How does a binder cover a surface where oily side chains sit right beside charged ones? It has to shield the former from water without burying the latter unpaired. That is the problem posed by this largely helical site on the bacterial multidrug-efflux transporter 1 regulator.

Target sequence: MENKKLFQIGDVAKMFHISVGSLRRYEQAGLLKPEYTDPETGYRYYSARQFEVLNTIRYLRVLDMPLGQIGEFLGNRDIDVIEAKLLNQKKLIEKKRRELETIECKI

Starting binder, a 117-residue nanobody: QLQLVESGGGLVQAGGSMRLSCAASGSIEFKLFGWHRQAPGKQRELVAAISGDVTIYDDSVKGRFTISRDNTKNTVYLQMNSLKVEDTAVYYCARTAYGGGEVHDYWGQGTQVTVSS

This is the structural model for those sequences.
């Protein structure tokens, strides 16, 4: 809340190791809206307080969650519910990875 | 109910180092946490923030301070090196939650950091 520093879309893409195209897809899908858009130039700016939401989108996308489903979770008032789902999905992936590692050891 | 407990503050000589800890009562892995400070007579200001693997720093502390976390201990850290007298402040750990278009802040009680010349 106290940090008012703004970041252009290209800087955000670099910080999160994603493409500008992905950020534009998230905007088009209504998942993330720039904190400020310059009314004369149209340049998009983001703030640090949006980093949690952006990280949530990024991690859910890595887990192959469709953008529409991500939109439903982001519509909730409590980000902690979304985080609980992320932690559950992470546990399932870790369990699967351990199962695959066991199979590889036996080969 | 989220609870945040800061520790690690105290007195240190200029040029010294100190690490602050923020123990959270719940999971921290995907959450936005920040360290803030308030010097006497000044407004509270953001020092550093972390969300996942992304970090940001106020320009006044870049290269000297490092924010990090340990998800297994539900703890956020602030490593402060090359401390200056100007770094003297009460340091607060904060959780900033953003969802449904609203921002909610949760604050610890603060820990005093005093840097002597």
């Amino acid at each position: 809340m106290e940090n008012k520093k703004l970041f252009q879309i290209g800087d955000v893409a670099k910080m999160f190791h994603i493409s500008v195209g992905s950020l534009r897809r998230y905007e088009q899908a209504g998942l993330l809206k720039p904190e400020y858009t310059d009314p004369e130039t149209g340049y998009r700016y983001y703030s640090a307080r949006q980093f949690e939401v952006l990280n949530t989108i990024r991690y859910l996308r890595v887990l192959d969650m469709p953008l529409g489903q991500i939109g439903e979770f982001l519509g909730n008032r409590d980000i902690d519910v979304i985080e609980a789902k992320l932690l559950n999905q992470k546990k399932l992936i870790e369990k699967k990875r351990r199962e695959l590692e066991t199979i590889e050891c036996k080969i | 109910q989220l609870q945040l407990v800061e520790s690690g503050g105290g007195l240190v000589q200029a040029g010294g180092s100190m690490r602050l800890s923020c123990a959270a009562s719940g999971s921290i892995e995907f959450k936005l946490f920040g360290w803030h400070r308030q010097a006497p007579g000044k407004q509270r200001e953001l020092v550093a923030a972390i969300s996942g693997d992304v970090t940001i720093y106020d320009d006044s502390v870049k290269g000297r301070f490092t924010i990090s976390r340990d998800n297994t201990k539900n703890t956020v850290y602030l490593q402060m090196n090359s401390l200056k007298v100007e770094d003297t402040a009460v340091y607060y750990c904060a959780r900033t939650a953003y969802g449904g278009g609203e921002v909610h802040d949760y604050w610890g009680q603060g820990t005093q950091v005093t840097v002597s010349s």

Every structure and binding effect described here is computed, and none is measured. Numbering runs sequentially along each chain and follows no antibody scheme. Residues belong to the binder unless marked as the target's, and CDR1, CDR2 and CDR3 are its binding loops. Each candidate is built on, and compared with, the best design so far, called the current lead.

## Positions 29 and 99

Does E to G at position 29, with G to F at position 99, bind better or worse than the start?

Result: Better, by prediction, and this candidate becomes the current lead. In CDR1, E29 gives up a salt bridge to target K90, leaving a glycine that only grazes target E83, while F30 loses target L87. In CDR3, F99 finds no steady partner. These contacts do not explain the gain, and neither mutation can be credited alone.

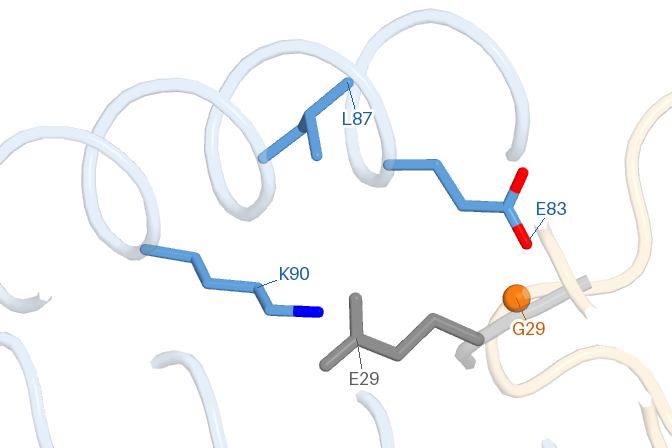
E to G at position 29, with the old side chain gray, the new one orange, and target E83, L87 and K90 blue. In every panel, a dashed line is a polar contact in that particular model; only those that persist from model to model count as bonds in the text.

## Positions 31 and 51

What do K to Y at position 31 and S to A at position 51 do to binding?

Result: They are predicted to impair it severely. In the lead, K31 forms salt bridges with target D80 and E83, and S51 in CDR2 hydrogen-bonds to target N55. The candidate gives up both the charge and the serine hydroxyl, and cannot be placed reliably on the target.

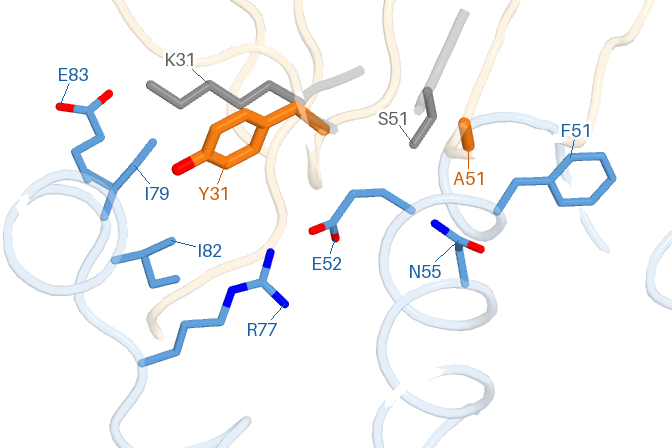
K to Y at position 31 and S to A at position 51, with target F51, N55, I79 and E83.

## Position 32

Is binding tighter or looser after L to A at position 32?

Result: Looser, as modelled. This CDR1 leucine rests against target M1 and R49. Alanine keeps the backbone hydrogen bond to target E52 and touches that residue, but seems too short to reach the other two. V54 also loses contact with target F51.

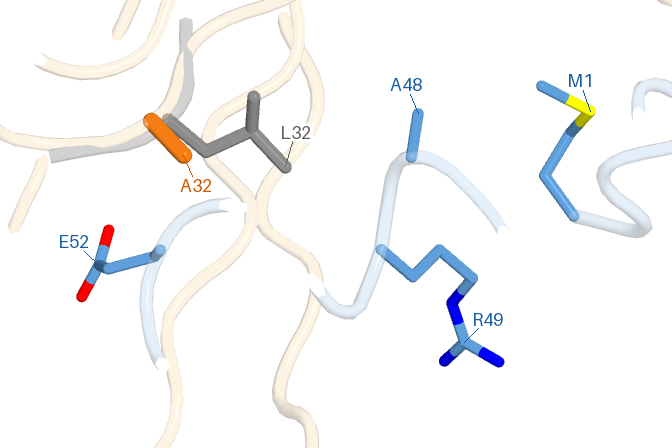
L to A at position 32, with target M1, R49 and E52.

## Position 31

Does K to Y at position 31, by itself, improve on the current lead?

Result: No, predicted binding declines sharply, and no dependable bound arrangement emerges. Lysine lies along target I79 and offers a positive charge to target D80 and E83. Neutral tyrosine cannot form those salt bridges, on which this lead may depend.

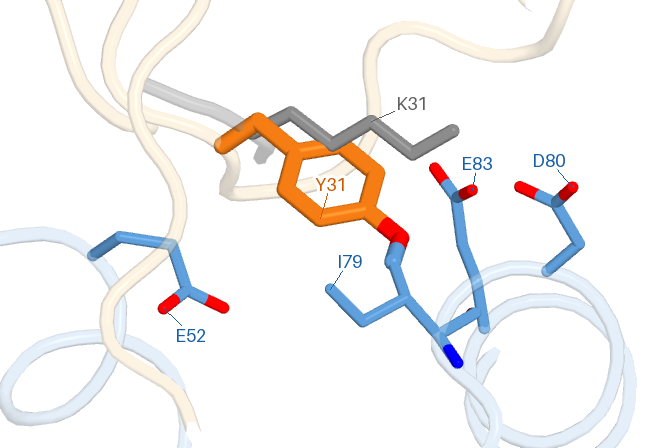
K to Y at position 31, with target I79, D80 and E83.

## Position 32 again

Should L to W at position 32 be avoided?

Result: Yes, computed binding drops steeply, and the binder's placement becomes uncertain. The bulky indole may not fit where leucine meets target M1 and R49. Taken with alanine, this suggests a space suited to a medium-sized side chain.

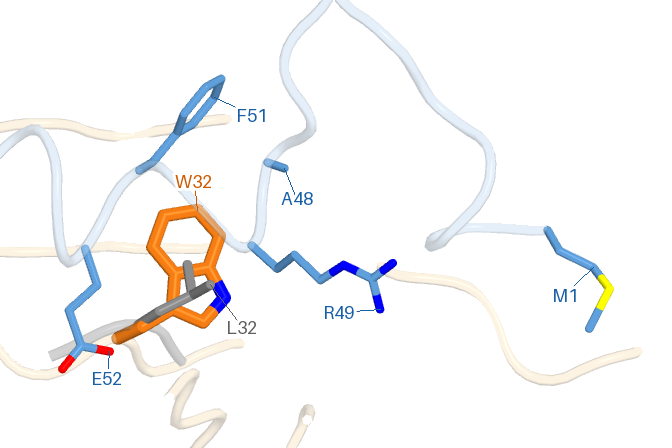
L to W at position 32, with target M1, R49 and E52.

## Positions 34 and 96

Will G to F at position 34, with T to I at position 96, bind worse?

Result: Yes, far worse in the prediction, with no credible complex. G34 in CDR1 brushes target M1, while T96 in CDR3 lies against that methionine and hydrogen-bonds to its backbone. Crowding by the new ring or loss of the hydroxyl could be responsible.

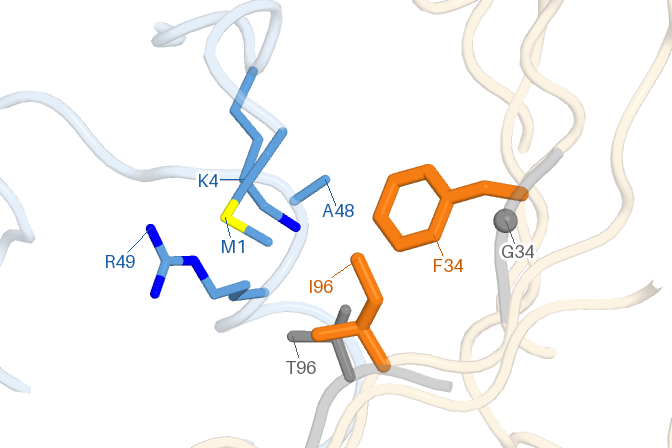
T to I at position 96 and G to F at position 34, with target M1, K4 and R49.

## Positions 31 and 95

Is binding better or worse with K to H at position 31 and R to N at position 95?

Result: Much worse, as computed, leaving the bound geometry unclear. K31 pairs with target D80 and E83, and R95 in CDR3 with target E52. Removing both positive charges probably leaves these acids poorly compensated.

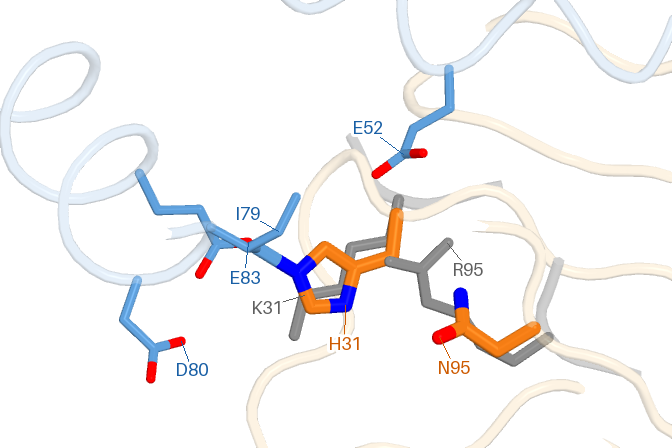
K to H at position 31 and R to N at position 95, with target E52, D80 and E83.

## Positions 32 and 96

How do L to S at position 32 and T to L at position 96 affect binding?

Result: They are expected to impair it. S32 adds a hydrogen bond to target E52, and S51 gains others to the target backbone. However, both mutated positions let go of target M1, position 32 loses target R49, S27 loses its bond to target E83, and V54 leaves target F51. New hydrogen bonds, which must compete with water, apparently do not repay these losses.

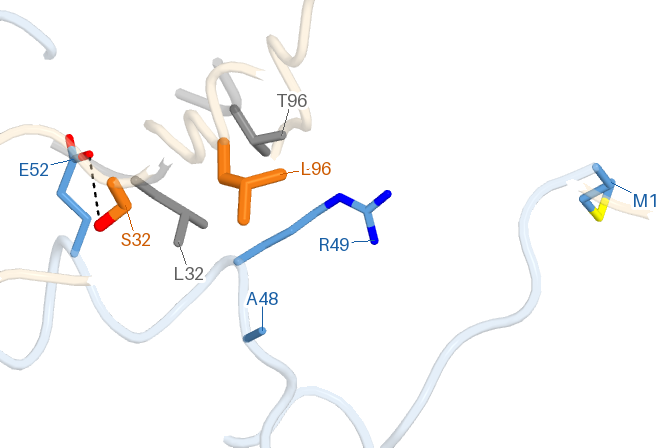
L to S at position 32 and T to L at position 96, with target M1, R49 and E52.

## Position 96

Tighter or looser after T to Y at position 96?

Result: Predicted binding is looser. Tyrosine trades threonine's hold on target M1 for contact with target R49, which also gains a salt bridge from D105. Meanwhile S51 and V54 both lose their packing against target F51, so the larger residue may unsettle CDR2.

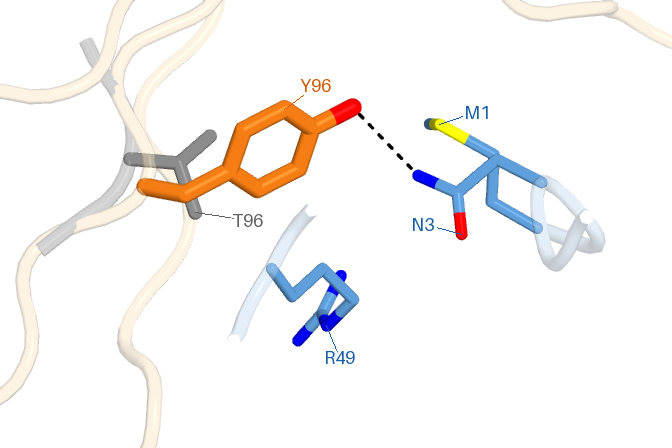
T to Y at position 96, with target M1, N3 and R49.

## Positions 54 and 98

Does binding improve with V to F at position 54 and Y to F at position 98?

Result: No, modelled binding declines greatly, without a trustworthy structure. V54 in CDR2 nestles against target F16 and F51, and Y98 in CDR3 covers target V53. Either the extra bulk at 54 or the missing hydroxyl at 98 might be the cause.

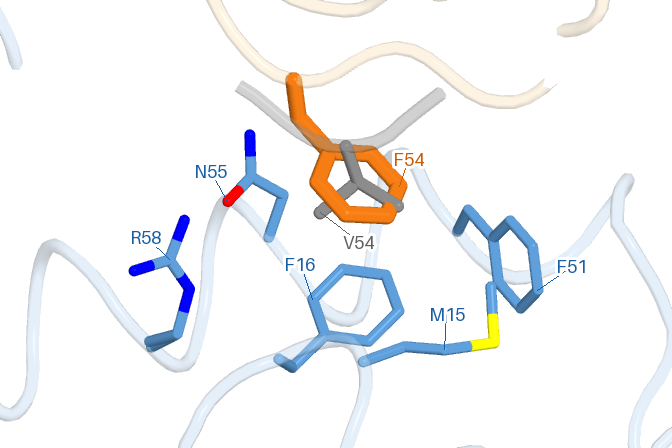
V to F at position 54, with target M15, F16 and F51.

## Positions 51 and 54

Is S to G at position 51, with V to G at position 54, a combination to avoid?

Result: Yes, expected binding drops heavily, and the binder has no convincing placement. Both original side chains touch target F51. Glycines would leave that aromatic surface less covered and probably make CDR2 more flexible.

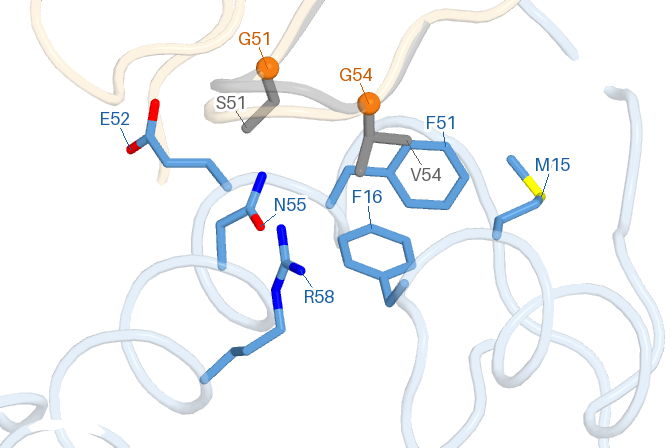
V to G at position 54 and S to G at position 51, laid onto the earlier design's pose, with target F16, F51 and N55.

## Positions 29 and 98

Are G to K at position 29 and Y to K at position 98 going to weaken binding?

Result: Yes, by a large predicted margin, with the complex unresolved. G29 hardly engages the target, whereas Y98 lies on target V53. A charge beside that valine is a plausible cost, although the two lysines are not tested separately.

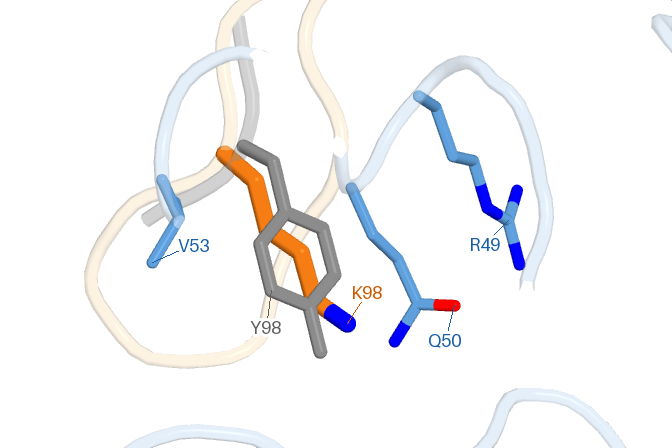
Y to K at position 98, with target R49, Q50 and V53.

## Position 30

Would F to E at position 30 bind better or worse than the current lead?

Result: Far worse, by computation, and no reliable fit is found. This CDR1 ring sits among target T56, Y59, E83 and L86. Glutamate likely sacrifices hydrophobic packing while bringing a negative charge close to one of the target's own.

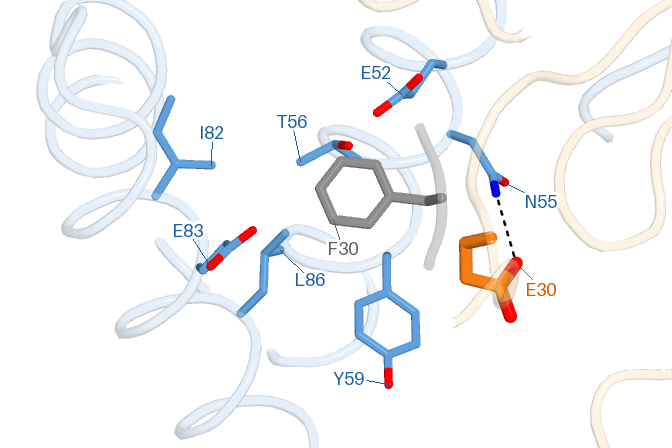
F to E at position 30, with target T56, Y59, E83 and L86.

## Position 103

What does V to F at position 103 do to binding?

Result: It greatly improves predicted binding, and the candidate becomes the current lead. This CDR3 position contacts target R49 both before and after. A flat ring can cover more of an arginine than valine can, and may attract its positive charge, so the gain probably comes from a better match to the same partner.

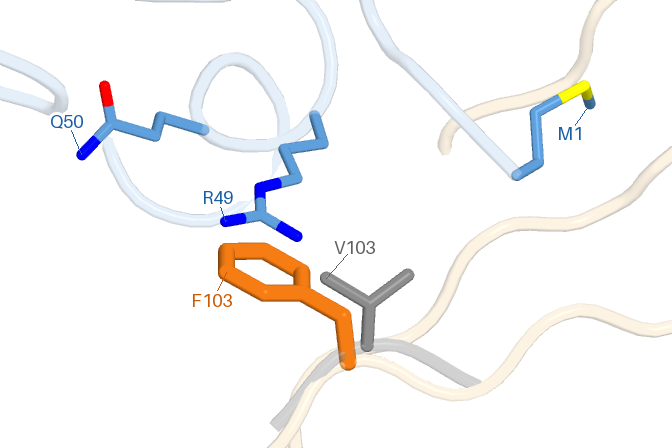
V to F at position 103, with target M1, R49 and Q50.

## Position 31 revisited

With F103 in place, does K to Y at position 31 improve binding?

Result: No, computed binding declines steeply. Tyrosine stays against target I79 and E83 and hydrogen-bonds to the latter, but the salt bridge to target D80 disappears. Neighbouring F30 also loses its contacts with target I79 and E83. New contacts from Y98 and F99 seem insufficient to compensate.

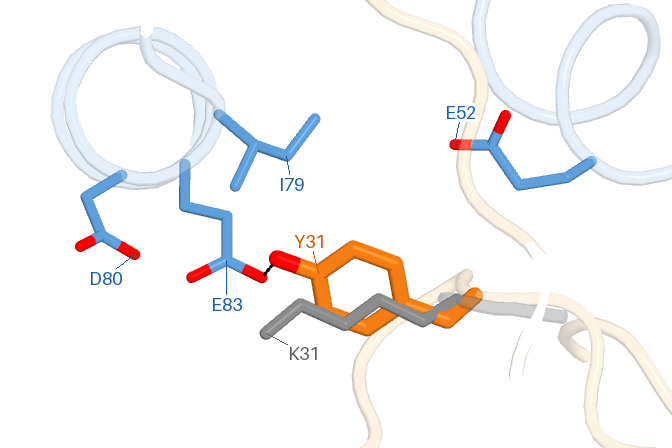
K to Y at position 31, with target I79, D80 and E83.

## Position 51

Does S to T at position 51 tighten or loosen binding?

Result: Neither, really, in the prediction, so the lead keeps serine. Threonine preserves the hydrogen bonds to target N55 and the contact with target F51, as suits a similar hydroxyl side chain. Elsewhere, added contacts with target E2 and E52 may offset V54 slipping off target F51.

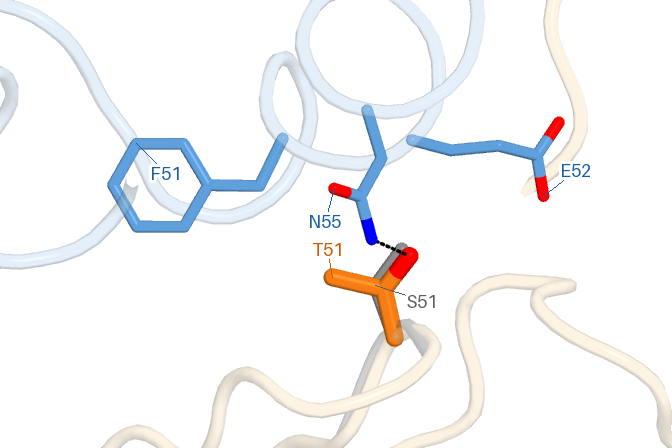
S to T at position 51, with target F51, E52 and N55.

## Positions 31 and 51 revisited

Should K to Y at position 31, with S to V at position 51, be avoided?

Result: No, the pair boosts predicted binding, and both mutations enter the current lead. Y31 gives up the salt bridge to target D80, but touches target I79 and hydrogen-bonds to target E83. V51 lies against target F51 and N55 without serine's hydrogen bonds. Nearby, F30 gains target L87, L32 gains target E52 and V54 gains target M15, though F30 sheds other contacts.

Since Y31 alone fares far worse on the same lead, valine makes the difference here, perhaps by letting both loops settle differently. Whether it would help without tyrosine is untested.

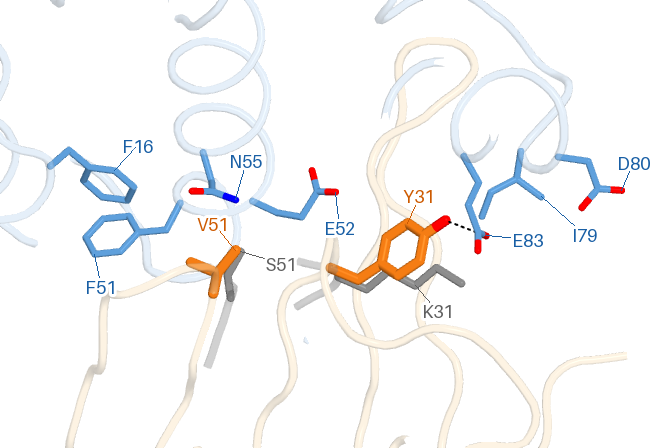
K to Y at position 31 and S to V at position 51, with target F51, N55, I79 and E83.

## Positions 31 and 96

Will Y to P at position 31, with T to S at position 96, bind worse?

Result: Yes, far worse as modelled, with no well-defined complex. T96 now only skims target R49 and E52, so suspicion falls on proline, which removes tyrosine's ring and hydroxyl and constrains the CDR1 backbone. The paired mutations leave that unproven.

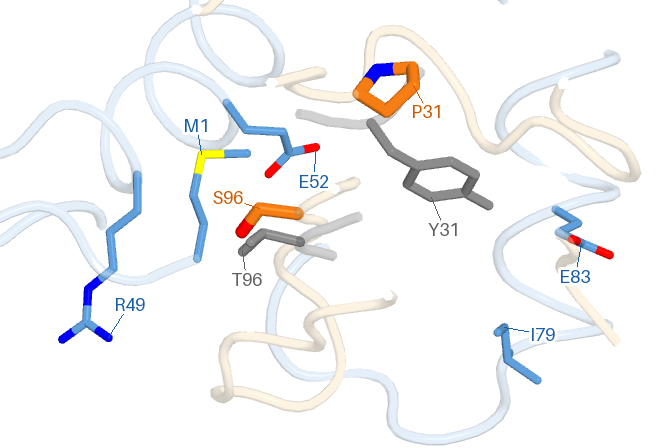
Y to P at position 31 and T to S at position 96, with target R49, E52, I79 and E83.

## Positions 99 and 100

Is binding better or worse after F to T at position 99 and G to S at position 100?

Result: Worse, according to the prediction. In this lead, F99 rests on target R77, I79 and I82, while G100 makes backbone hydrogen bonds with target L74 and N76. Their replacements make only glancing contact, and G101 loses its bond to target L74. F30 and Y31 lose contacts too. Both the ring and glycine's flexibility may help seat CDR3.

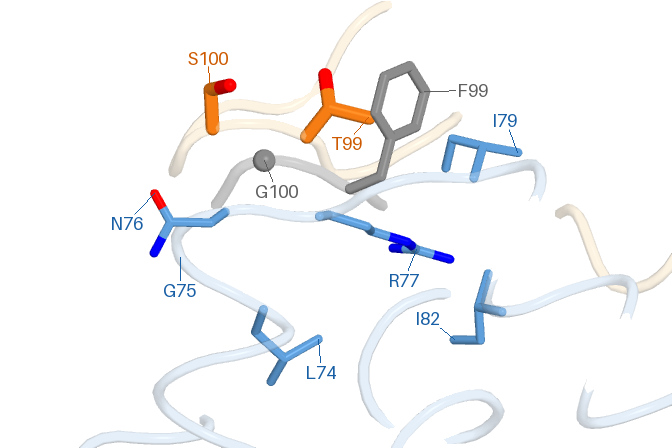
F to T at position 99 and G to S at position 100, with target L74, N76, R77, I79 and I82.

## The overall picture

Which design comes out best?

It carries E to G at position 29, K to Y at position 31, S to V at position 51, G to F at position 99 and V to F at position 103. It is predicted to bind far better than the start, with a confidently modelled interface.

Final sequence: QLQLVESGGGLVQAGGSMRLSCAASGSIGFYLFGWHRQAPGKQRELVAAIVGDVTIYDDSVKGRFTISRDNTKNTVYLQMNSLKVEDTAVYYCARTAYFGGEFHDYWGQGTQVTVSS

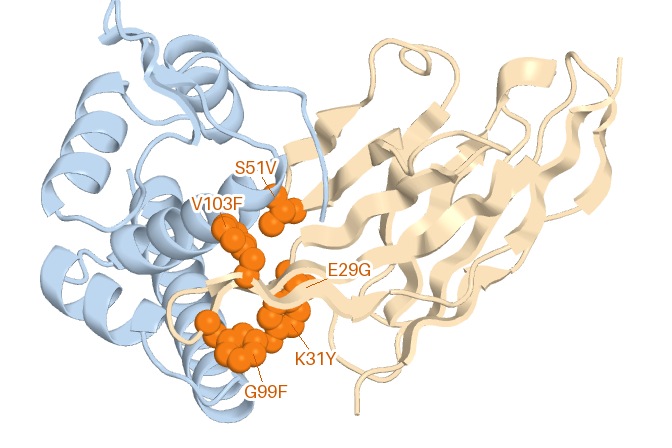
The whole final complex, with the target pale blue, the binder pale orange, and side chains that differ from the start as orange spheres.

What does this target want from a binder?

The predictions favor aromatic rings at position 30, against target Y59, L86 and L87, and at position 103, against target R49. Single mutations also support a medium-sized leucine at 32 and threonine over tyrosine at 96. Evidence from pairs points to compact hydrophobic residues at 51 and 54 around target F51, aromatics at 98 and 99, and glycine at 100. In the final model, D53 and D59 add salt bridges to target R58 and K5, though neither is varied.

Position 31 depends on context: lysine is favored alongside S51, and tyrosine does well only in the company of V51. The predictions argue against an acid at 30, a tiny or very bulky residue at 32, glycines at both 51 and 54, and removing the positive charges at 31 and 95 together.